Engineer: The target is a STAS/SEC14 domain-containing protein from Ramlibacter.

Target sequence: MAYKLTYKHGPKMALAEVSALAFLESAEPVLVEIAACTRQHGDRRLLVNLLDVVGTFGAKEQQAIGLLAVQYLGHMEKVASLVPQEKLTRISESAARAEGMQLQVFTNFTDAVSWLVAD

Starting minibinder: NPNVDYELVGRAALEYLERLKGARGPEDFKRILDQFLAWQQGQKATAEEARKYAQYFLVENYP

The two are predicted to dock like this:
């Protein structure tokens, strides 16, 4: 499955920007690559920008994606994801939080950054 | 994109990053960041590409 990942490392956080069609089969490869980037750079706080993902996931798919995020990004201190307002749900967020992961979904870049850099 | 003045955006971003260093709490931080992002929307570049460049620059240089 084709996707594009842009990864930017910074002193307080990293940014992973994903361009893809919303196929569940792409979620694991994307998360594997993001996780590798976080370990390569020693990043502990991450913003995942999903604004360029085309399509939507159903509820069961969003639950599965939340658990995949725990599997591959559970080593992170904080993970923010950025989605369009019309795609905002709490399903993947709730699934990851139930497993103890500090994951939060945002629709505003500034809010995500503020949350990521807060102690 | 040849319509984006990346040097101008980068210099403005450095100014706003210095102001972010002086932010006096989460509300002040958000206000300064919103001002930066609103400023870049007024550039002649496509809003999407200028926004992405500003976001990349902010993350890479966050104080």
């Amino acid at each position: 499955m084709a996707y594009k990942l842009t990864y930017k490392h910074g002193p307080k956080m990293a940014l992973a920007e994903v361009s893809a069609l919303a196929f569940l089969e792409s979620a694991e490869p994307v998360l594997v690559e993001i996780a590798a980037c976080t370990r390569q750079h020693g990043d502990r706080r991450l913003l995942v920008n999903l604004l360029d993902v085309v399509g939507t996931f159903g509820a069961k798919e969003q639950q599965a994606i939340g658990l995949l995020a725990v599997q591959y990004l559970g080593h992170m201190e904080k993970v923010a994801s950025l989605v369009p307002q019309e795609k905002l749900t709490r399903i993947s967020e709730s699934a990851a939080r139930a497993e103890g992961m500090q994951l939060q979904v945002f629709t505003n870049f500034t809010d995500a950054v503020s949350w990521l850099v807060a102690d | 994109n040849p319509n984006v003045d990346y040097e101008l955006v980068g210099r403005a971003a450095l100014e706003y990053l210095e102001r972010l260093k002086g932010a006096r709490g989460p509300e002040d931080f958000k206000r300064i960041l919103d001002q930066f992002l609103a400023w870049q929307q007024g550039q002649k570049a496509t809003a999407e590409e200028a926004r992405k460049y500003a976001q990349y620059f902010l993350v890479e240089n966050y104080p």

Analyst: Every structure and change in binding here is predicted, not measured.

Engineer: Binder Trp39, in helix 2, has no lasting target contact. How does W39Y change predicted affinity?

Analyst: It rises sharply, and this variant becomes the incumbent. Tyr39 also stays off the target. Binder Lys30 and Asp34 gain contacts around target Thr110, while binder Lys52 loses its salt bridges, but these shifts don't clearly explain the gain.

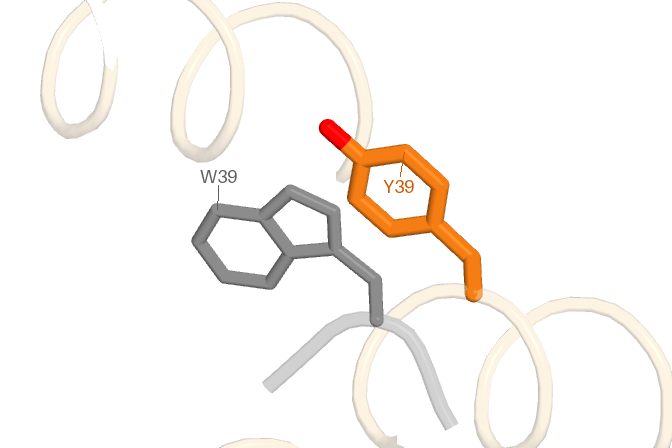
W39Y, with the old side chain gray and the new orange; target residues, blue in other close-ups, are too distant to appear. Each close-up shows one of several predicted models, with close polar atoms joined by dashes; the text goes by what most predictions agree on, which may be fewer bonds.

Engineer: Is L37H/R51M/Q55N worth synthesizing, going by predicted binding? Binder Leu37 touches target Thr110. In helix 3, binder Arg51 and Gln55 both meet target Phe109, and the glutamine hydrogen-bonds to target Glu17 and Asn49.

Analyst: No, predicted binding is far worse, with no reliable docking. The shorter asparagine may miss those hydrogen bonds, though any of the substitutions could be responsible.

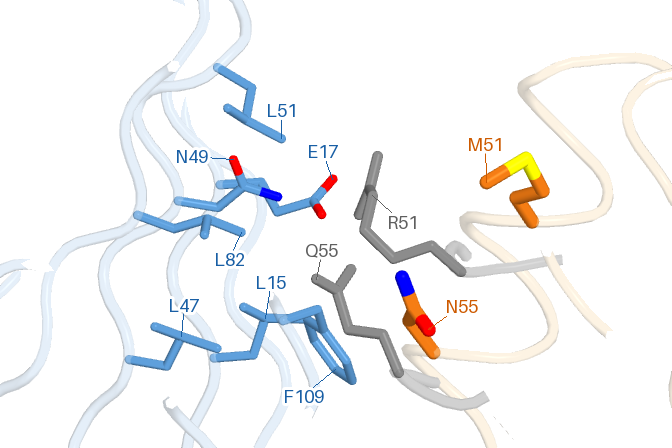
Q55N and R51M near target Glu17, Asn49, Leu51 and Phe109.

Engineer: Binder Tyr56, in helix 3, rests on target Leu15 and hydrogen-bonds to target Glu17. What is expected of Y56D?

Analyst: Diminished binding is expected. Asp56 puts a negative charge beside target Glu17, although binder Lys52 and Glu60 gain salt bridges. In this background, those gains apparently fail to offset the repulsion and lost ring contacts.

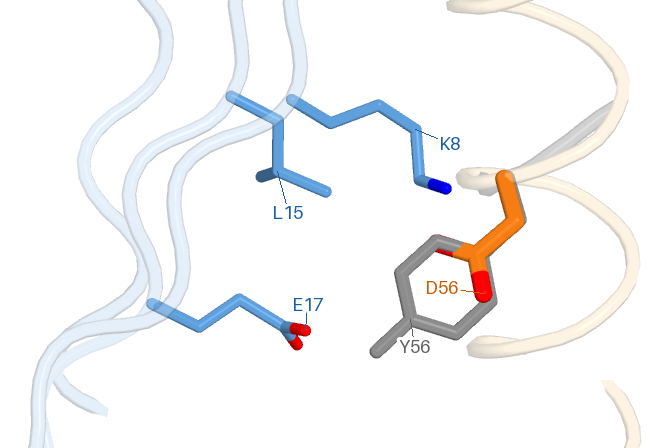
Y56D beside target Lys8, Leu15 and Glu17.

Engineer: Describe the predicted affinity change for Y56V/L58M/E60Y. Besides that tyrosine, it replaces binder Leu58, which grazes target Met13, Phe109 and Val113, and binder Glu60, which grazes target Lys8 and Pro11.

Analyst: Predicted affinity falls steeply, and the binder's placement is uncertain. Valine lacks tyrosine's hydroxyl and suits helices less well, which may contribute.

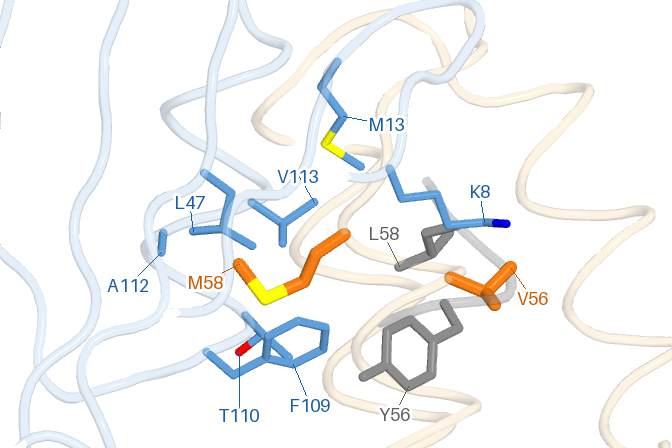
Y56V and L58M overlaid on the incumbent's pose, near target Lys8, Met13 and Phe109.

Engineer: Is D34L/Q55Y/Y62Q worth making? Along with binder Gln55, it changes Asp34, which hydrogen-bonds to target Thr110, and the binder's loop residue Tyr62, which touches target Lys12 and Val117.

Analyst: No, it is predicted to bind much worse, and no convincing complex forms. Tyrosine might crowd the glutamine's polar site, but its effect isn't isolated.

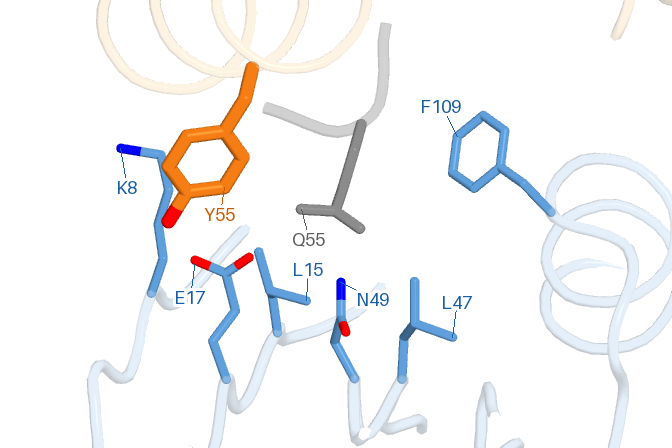
Q55Y overlaid on the incumbent's pose, near target Leu15, Glu17, Asn49 and Phe109.

Engineer: What should I expect from F29I/L37Q/R51V? Binder Phe29, in helix 2, covers target Val113, Ser114 and Val117; the other two touch target Thr110, Leu51 and Phe109.

Analyst: Expect greatly diminished binding, without a dependable pose. Each side chain becomes smaller or more polar, so together they plausibly erode hydrophobic packing.

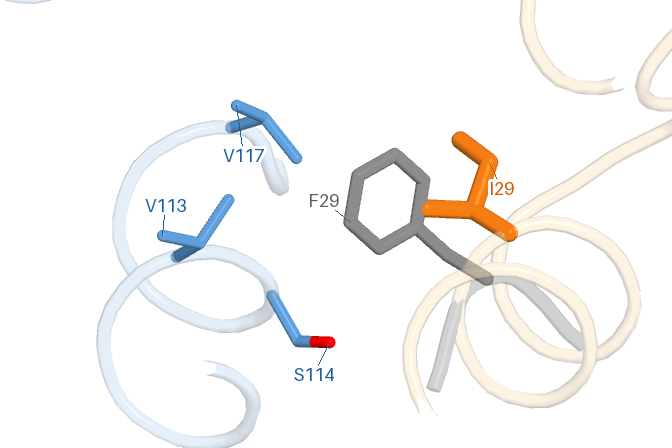
F29I against target Val113, Ser114 and Val117.

Engineer: How does K44G/K52R/Y56D affect modelled affinity? Binder Lys44, in a loop, and Lys52, in helix 3, have no stable target partners; Tyr56 still meets target Leu15 and Glu17.

Analyst: Predicted affinity rises, and all three join W39Y in the incumbent. Binder Arg52 forms a salt bridge with target Glu17, and binder Asp56 with target Lys8, though it remains near Glu17. Binder Lys30 and Leu33 also gain contacts. Since Y56D alone hurts, its companions apparently compensate, perhaps through charge balance or loop flexibility, but neither can be singled out.

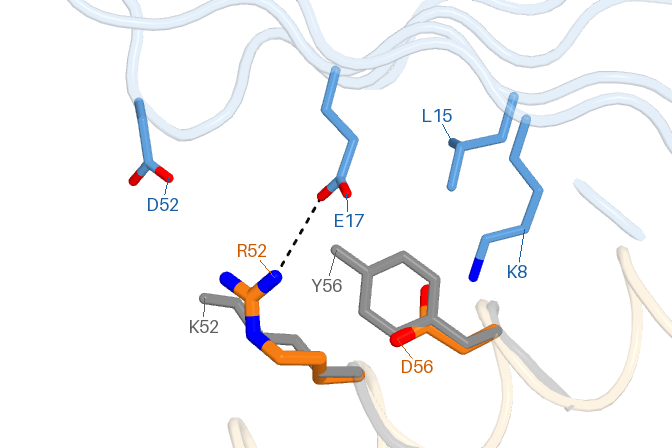
Y56D and K52R with target Lys8, Leu15, Glu17 and Asp52.

Engineer: Does K30Q/L33V/V59W merit synthesis? Binder Lys30 pairs with target Asp111, Leu33 lies against target Phe109, Thr110 and Val113, and binder Val59 nestles among target Lys8, Met13 and Leu15.

Analyst: No, computed binding is far weaker, with no trustworthy placement. Tryptophan may be too bulky for that site, and shortening binder Leu33 may leave a gap.

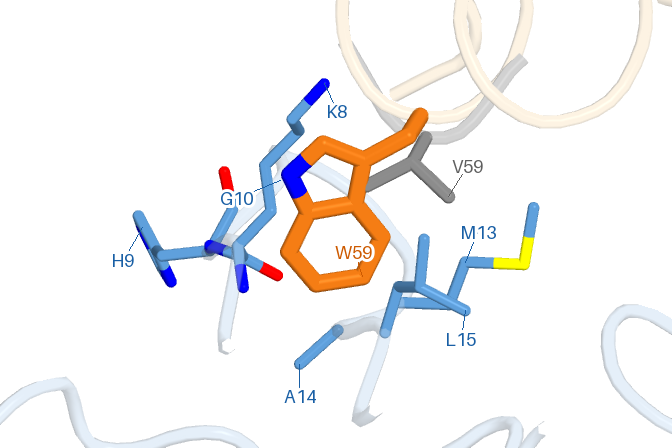
V59W overlaid on the incumbent's pose, near target Lys8, Met13 and Leu15.

Engineer: What is the expected outcome of F29Y/K30V/R51L? These positions contact target Val113, Asp111 and Phe109, respectively, among others.

Analyst: Much weaker predicted binding, and no clear docking. A hydroxyl on a hydrophobic patch or the loss of polar contacts could contribute; the effects can't be separated.

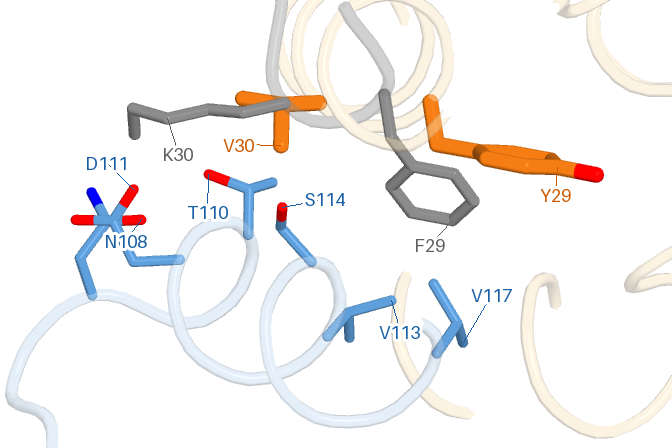
K30V and F29Y near target Thr110, Asp111, Val113 and Val117.

Engineer: Describe the effect of D34M, which replaces a helix 2 hydrogen-bond partner of target Thr110.

Analyst: Predicted affinity holds steady, so the incumbent stays. Met34 touches the threonine without that bond, and binder Lys30 loses its hydrogen bonds too, suggesting these are dispensable.

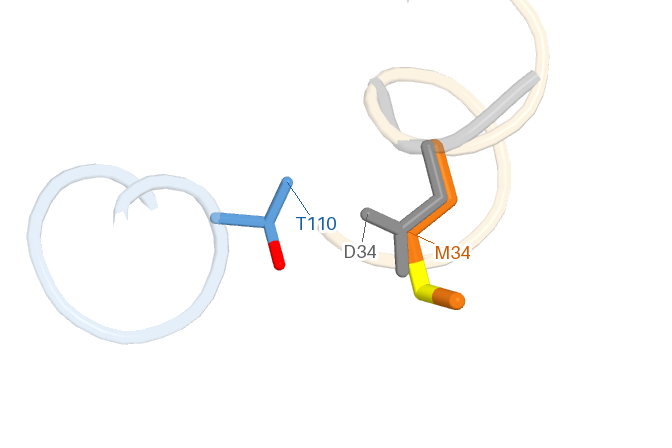
D34M beside target Thr110.

Engineer: Is P26Q/F29D/V59Y worth synthesizing? Binder Pro26, in helix 2, touches target Ser114, while the other positions face the patches around target Val113 and Met13.

Analyst: No, modelled binding drops greatly, and the pose is unresolved. Burying a charge in place of phenylalanine and crowding valine's site are both plausible causes.

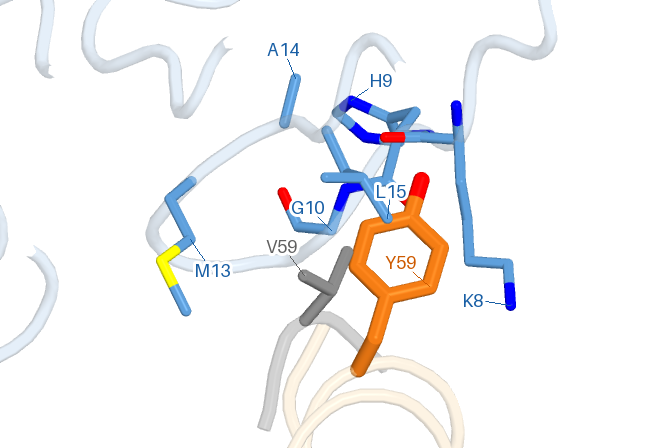
V59Y overlaid on the incumbent's pose, near target Lys8, Met13 and Leu15.

Engineer: What do you expect from R19L/P26S/Y39F? Of these binder residues, only Pro26 consistently touches the target, at Ser114.

Analyst: Predicted binding is about unchanged, and none is kept. Binder Ser26 brushes target Ser114 and Ala118. Binder Leu19, in helix 1, and Phe39 stay off the interface, which probably explains their tolerance.

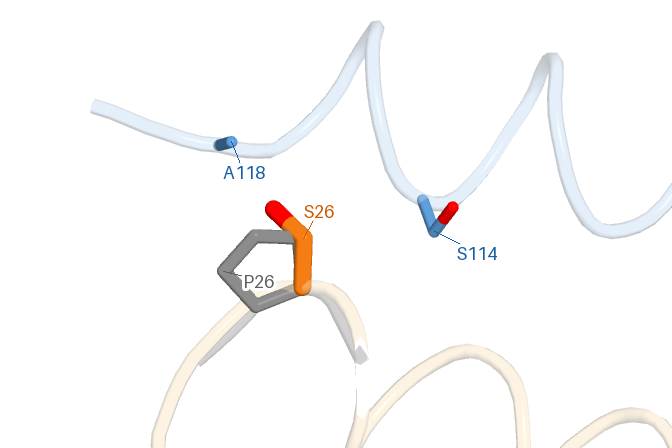
P26S near target Ser114 and Ala118.

Engineer: Binder Glu27, in helix 2, has no regular target partner. What does E27R do to computed affinity?

Analyst: The prediction stays level. Arg27 finds no partner either, so charge here seems unimportant.

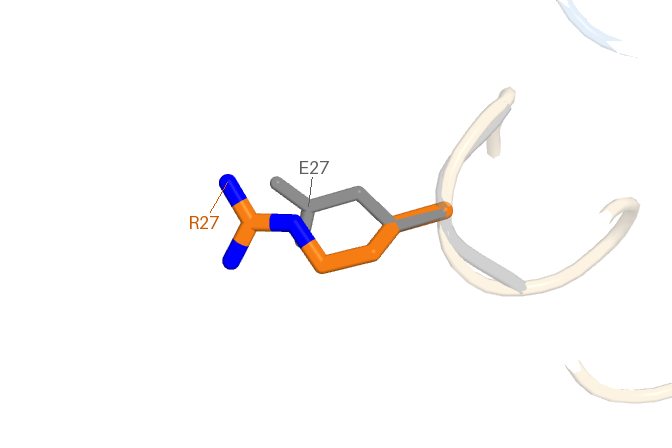
E27R, with no target residue near enough to draw.

Engineer: Binder Glu60, in helix 3, just skims target Pro11. Is E60D worth making?

Analyst: Probably not; computed binding looks unchanged. Asp60 gains a salt bridge to target Lys8, perhaps adding little because binder Asp56 already pairs with that lysine.

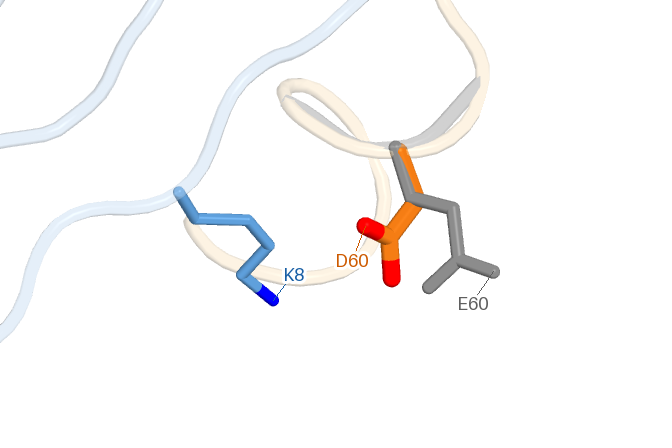
E60D beside target Lys8.

Engineer: What is expected of L20M/P26S/D34E? Binder Leu20, in helix 1, is off the interface; the others touch target Ser114 and Thr110.

Analyst: Similar binding is expected. Binder Met20 remains unengaged, Ser26 makes only light contact, and Glu34 keeps the hydrogen bond to target Thr110. Binder Lys30 loses its hydrogen bonds and Leu37 its contact with that threonine, so this region appears forgiving.

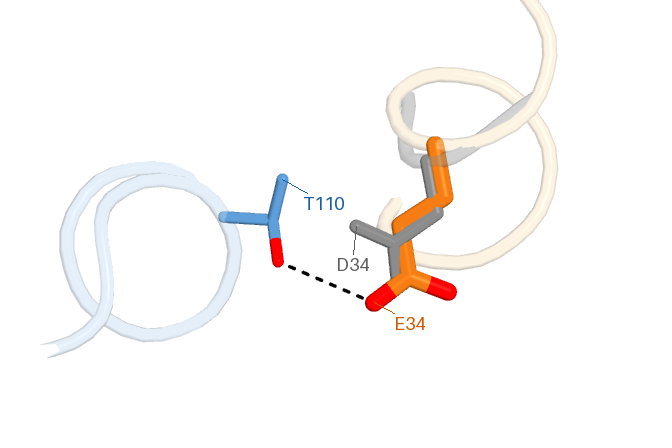
D34E beside target Thr110.

Engineer: Binder Leu58, in helix 3, lightly touches target Met13 and Val113. Describe the change with L58I.

Analyst: Predicted affinity holds steady. The similarly sized isoleucine makes the same glancing contacts, and a new salt bridge from binder Glu60 to target Lys8 again brings no evident benefit.

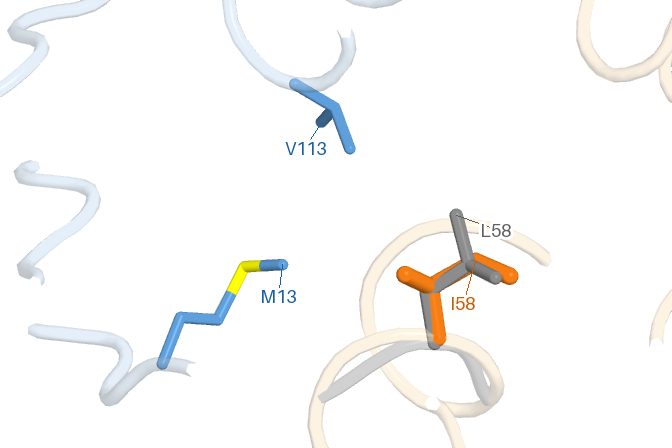
L58I near target Met13 and Val113.

Engineer: Binder Arg52 pairs with target Glu17. Does predicted binding make R52N worth synthesizing?

Analyst: Probably not; modelled binding is much the same. Asn52 has no lasting target contact, so that salt bridge seems unnecessary and is unlikely to explain the gain from K44G/K52R/Y56D by itself.

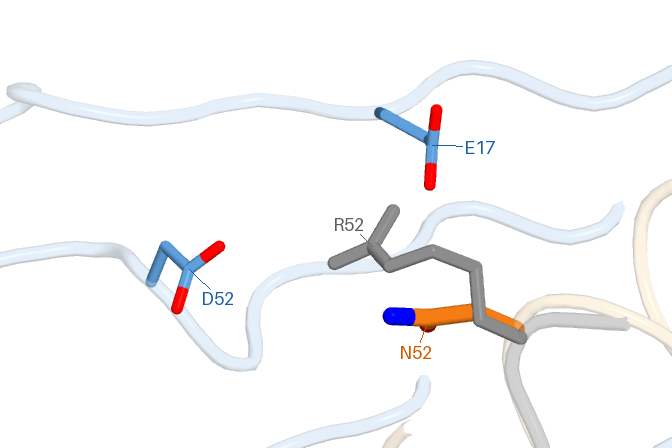
R52N near target Glu17 and Asp52.

Engineer: Binder Lys30 bridges to target Asp111 and hydrogen-bonds to target Asn108 and Thr110. What is expected of K30Q alone?

Analyst: Expect essentially unchanged binding. Gln30 keeps the hydrogen bonds and packing without the salt bridge. That points to L33V, V59W or the combination as the trouble in K30Q/L33V/V59W.

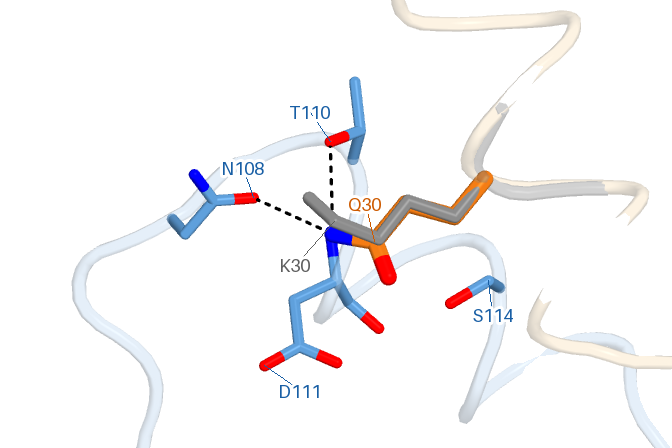
K30Q with target Asn108, Thr110 and Asp111.

Engineer: Binder Asp56 pairs with target Lys8 but sits near target Glu17. How does modelled affinity respond to D56G?

Analyst: Predicted affinity barely moves. Gly56 makes no persistent contact, and binder Tyr62 loses its backbone hydrogen bond to target Lys12. Removing an attraction and a repulsion together may roughly cancel.

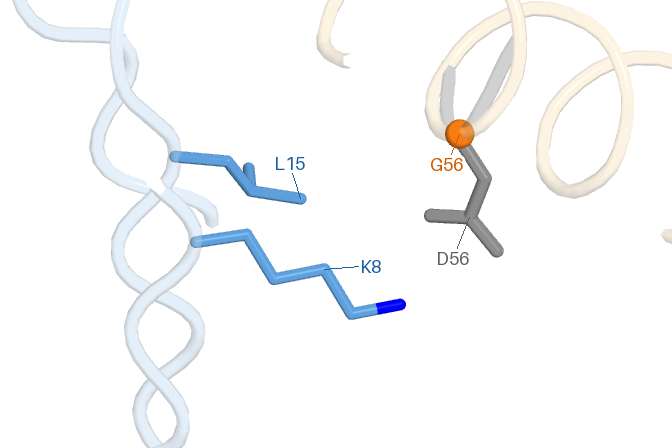
D56G near target Lys8 and Leu15.

Engineer: Which design is best overall?

Analyst: The incumbent, W39Y/K44G/K52R/Y56D, is predicted to bind far better than the start, with a confidently modelled interface.

Its sequence: NPNVDYELVGRAALEYLERLKGARGPEDFKRILDQFLAYQQGQGATAEEARRYAQDFLVENYP

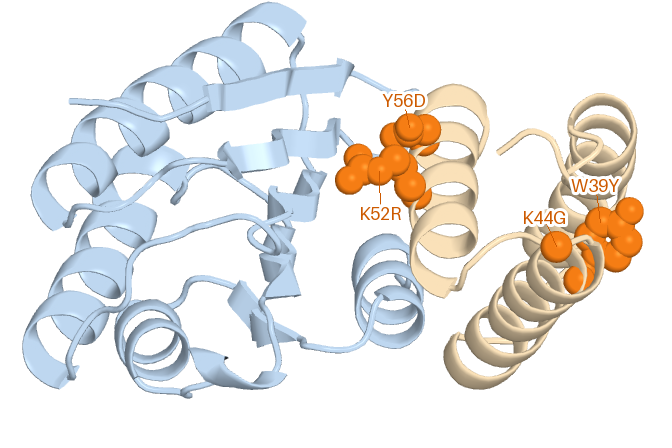
The final complex, with the target pale blue, the binder pale orange and side chains that differ from the start as orange spheres.

Engineer: What does this target want from a binder?

Analyst: The predictions favor hydrophobic side chains at binder Phe29, Leu33 and Leu37, against the target helix spanning Phe109 to Val117. On binder helix 3, they favor a compact Val59 against target Met13 and Leu15, a long Arg51 over target Phe109, and a Gln55 amide reaching target Glu17 and Asn49. Binder Tyr62 adds aromatic packing on target Val117. Variants that shrink, enlarge or change the polarity of these binder residues fare badly, so avoid such changes, though that evidence comes entirely from combined substitutions.

The predictions also favor tyrosine or phenylalanine over tryptophan at binder position 39, for reasons the contacts leave open, and accept Y56D with K44G/K52R but not without. Binder positions 26, 30, 34, 52, 56, 58 and 60 each tolerate some change in the final design, so preserving the close-fitting core appears to matter more than adding salt bridges.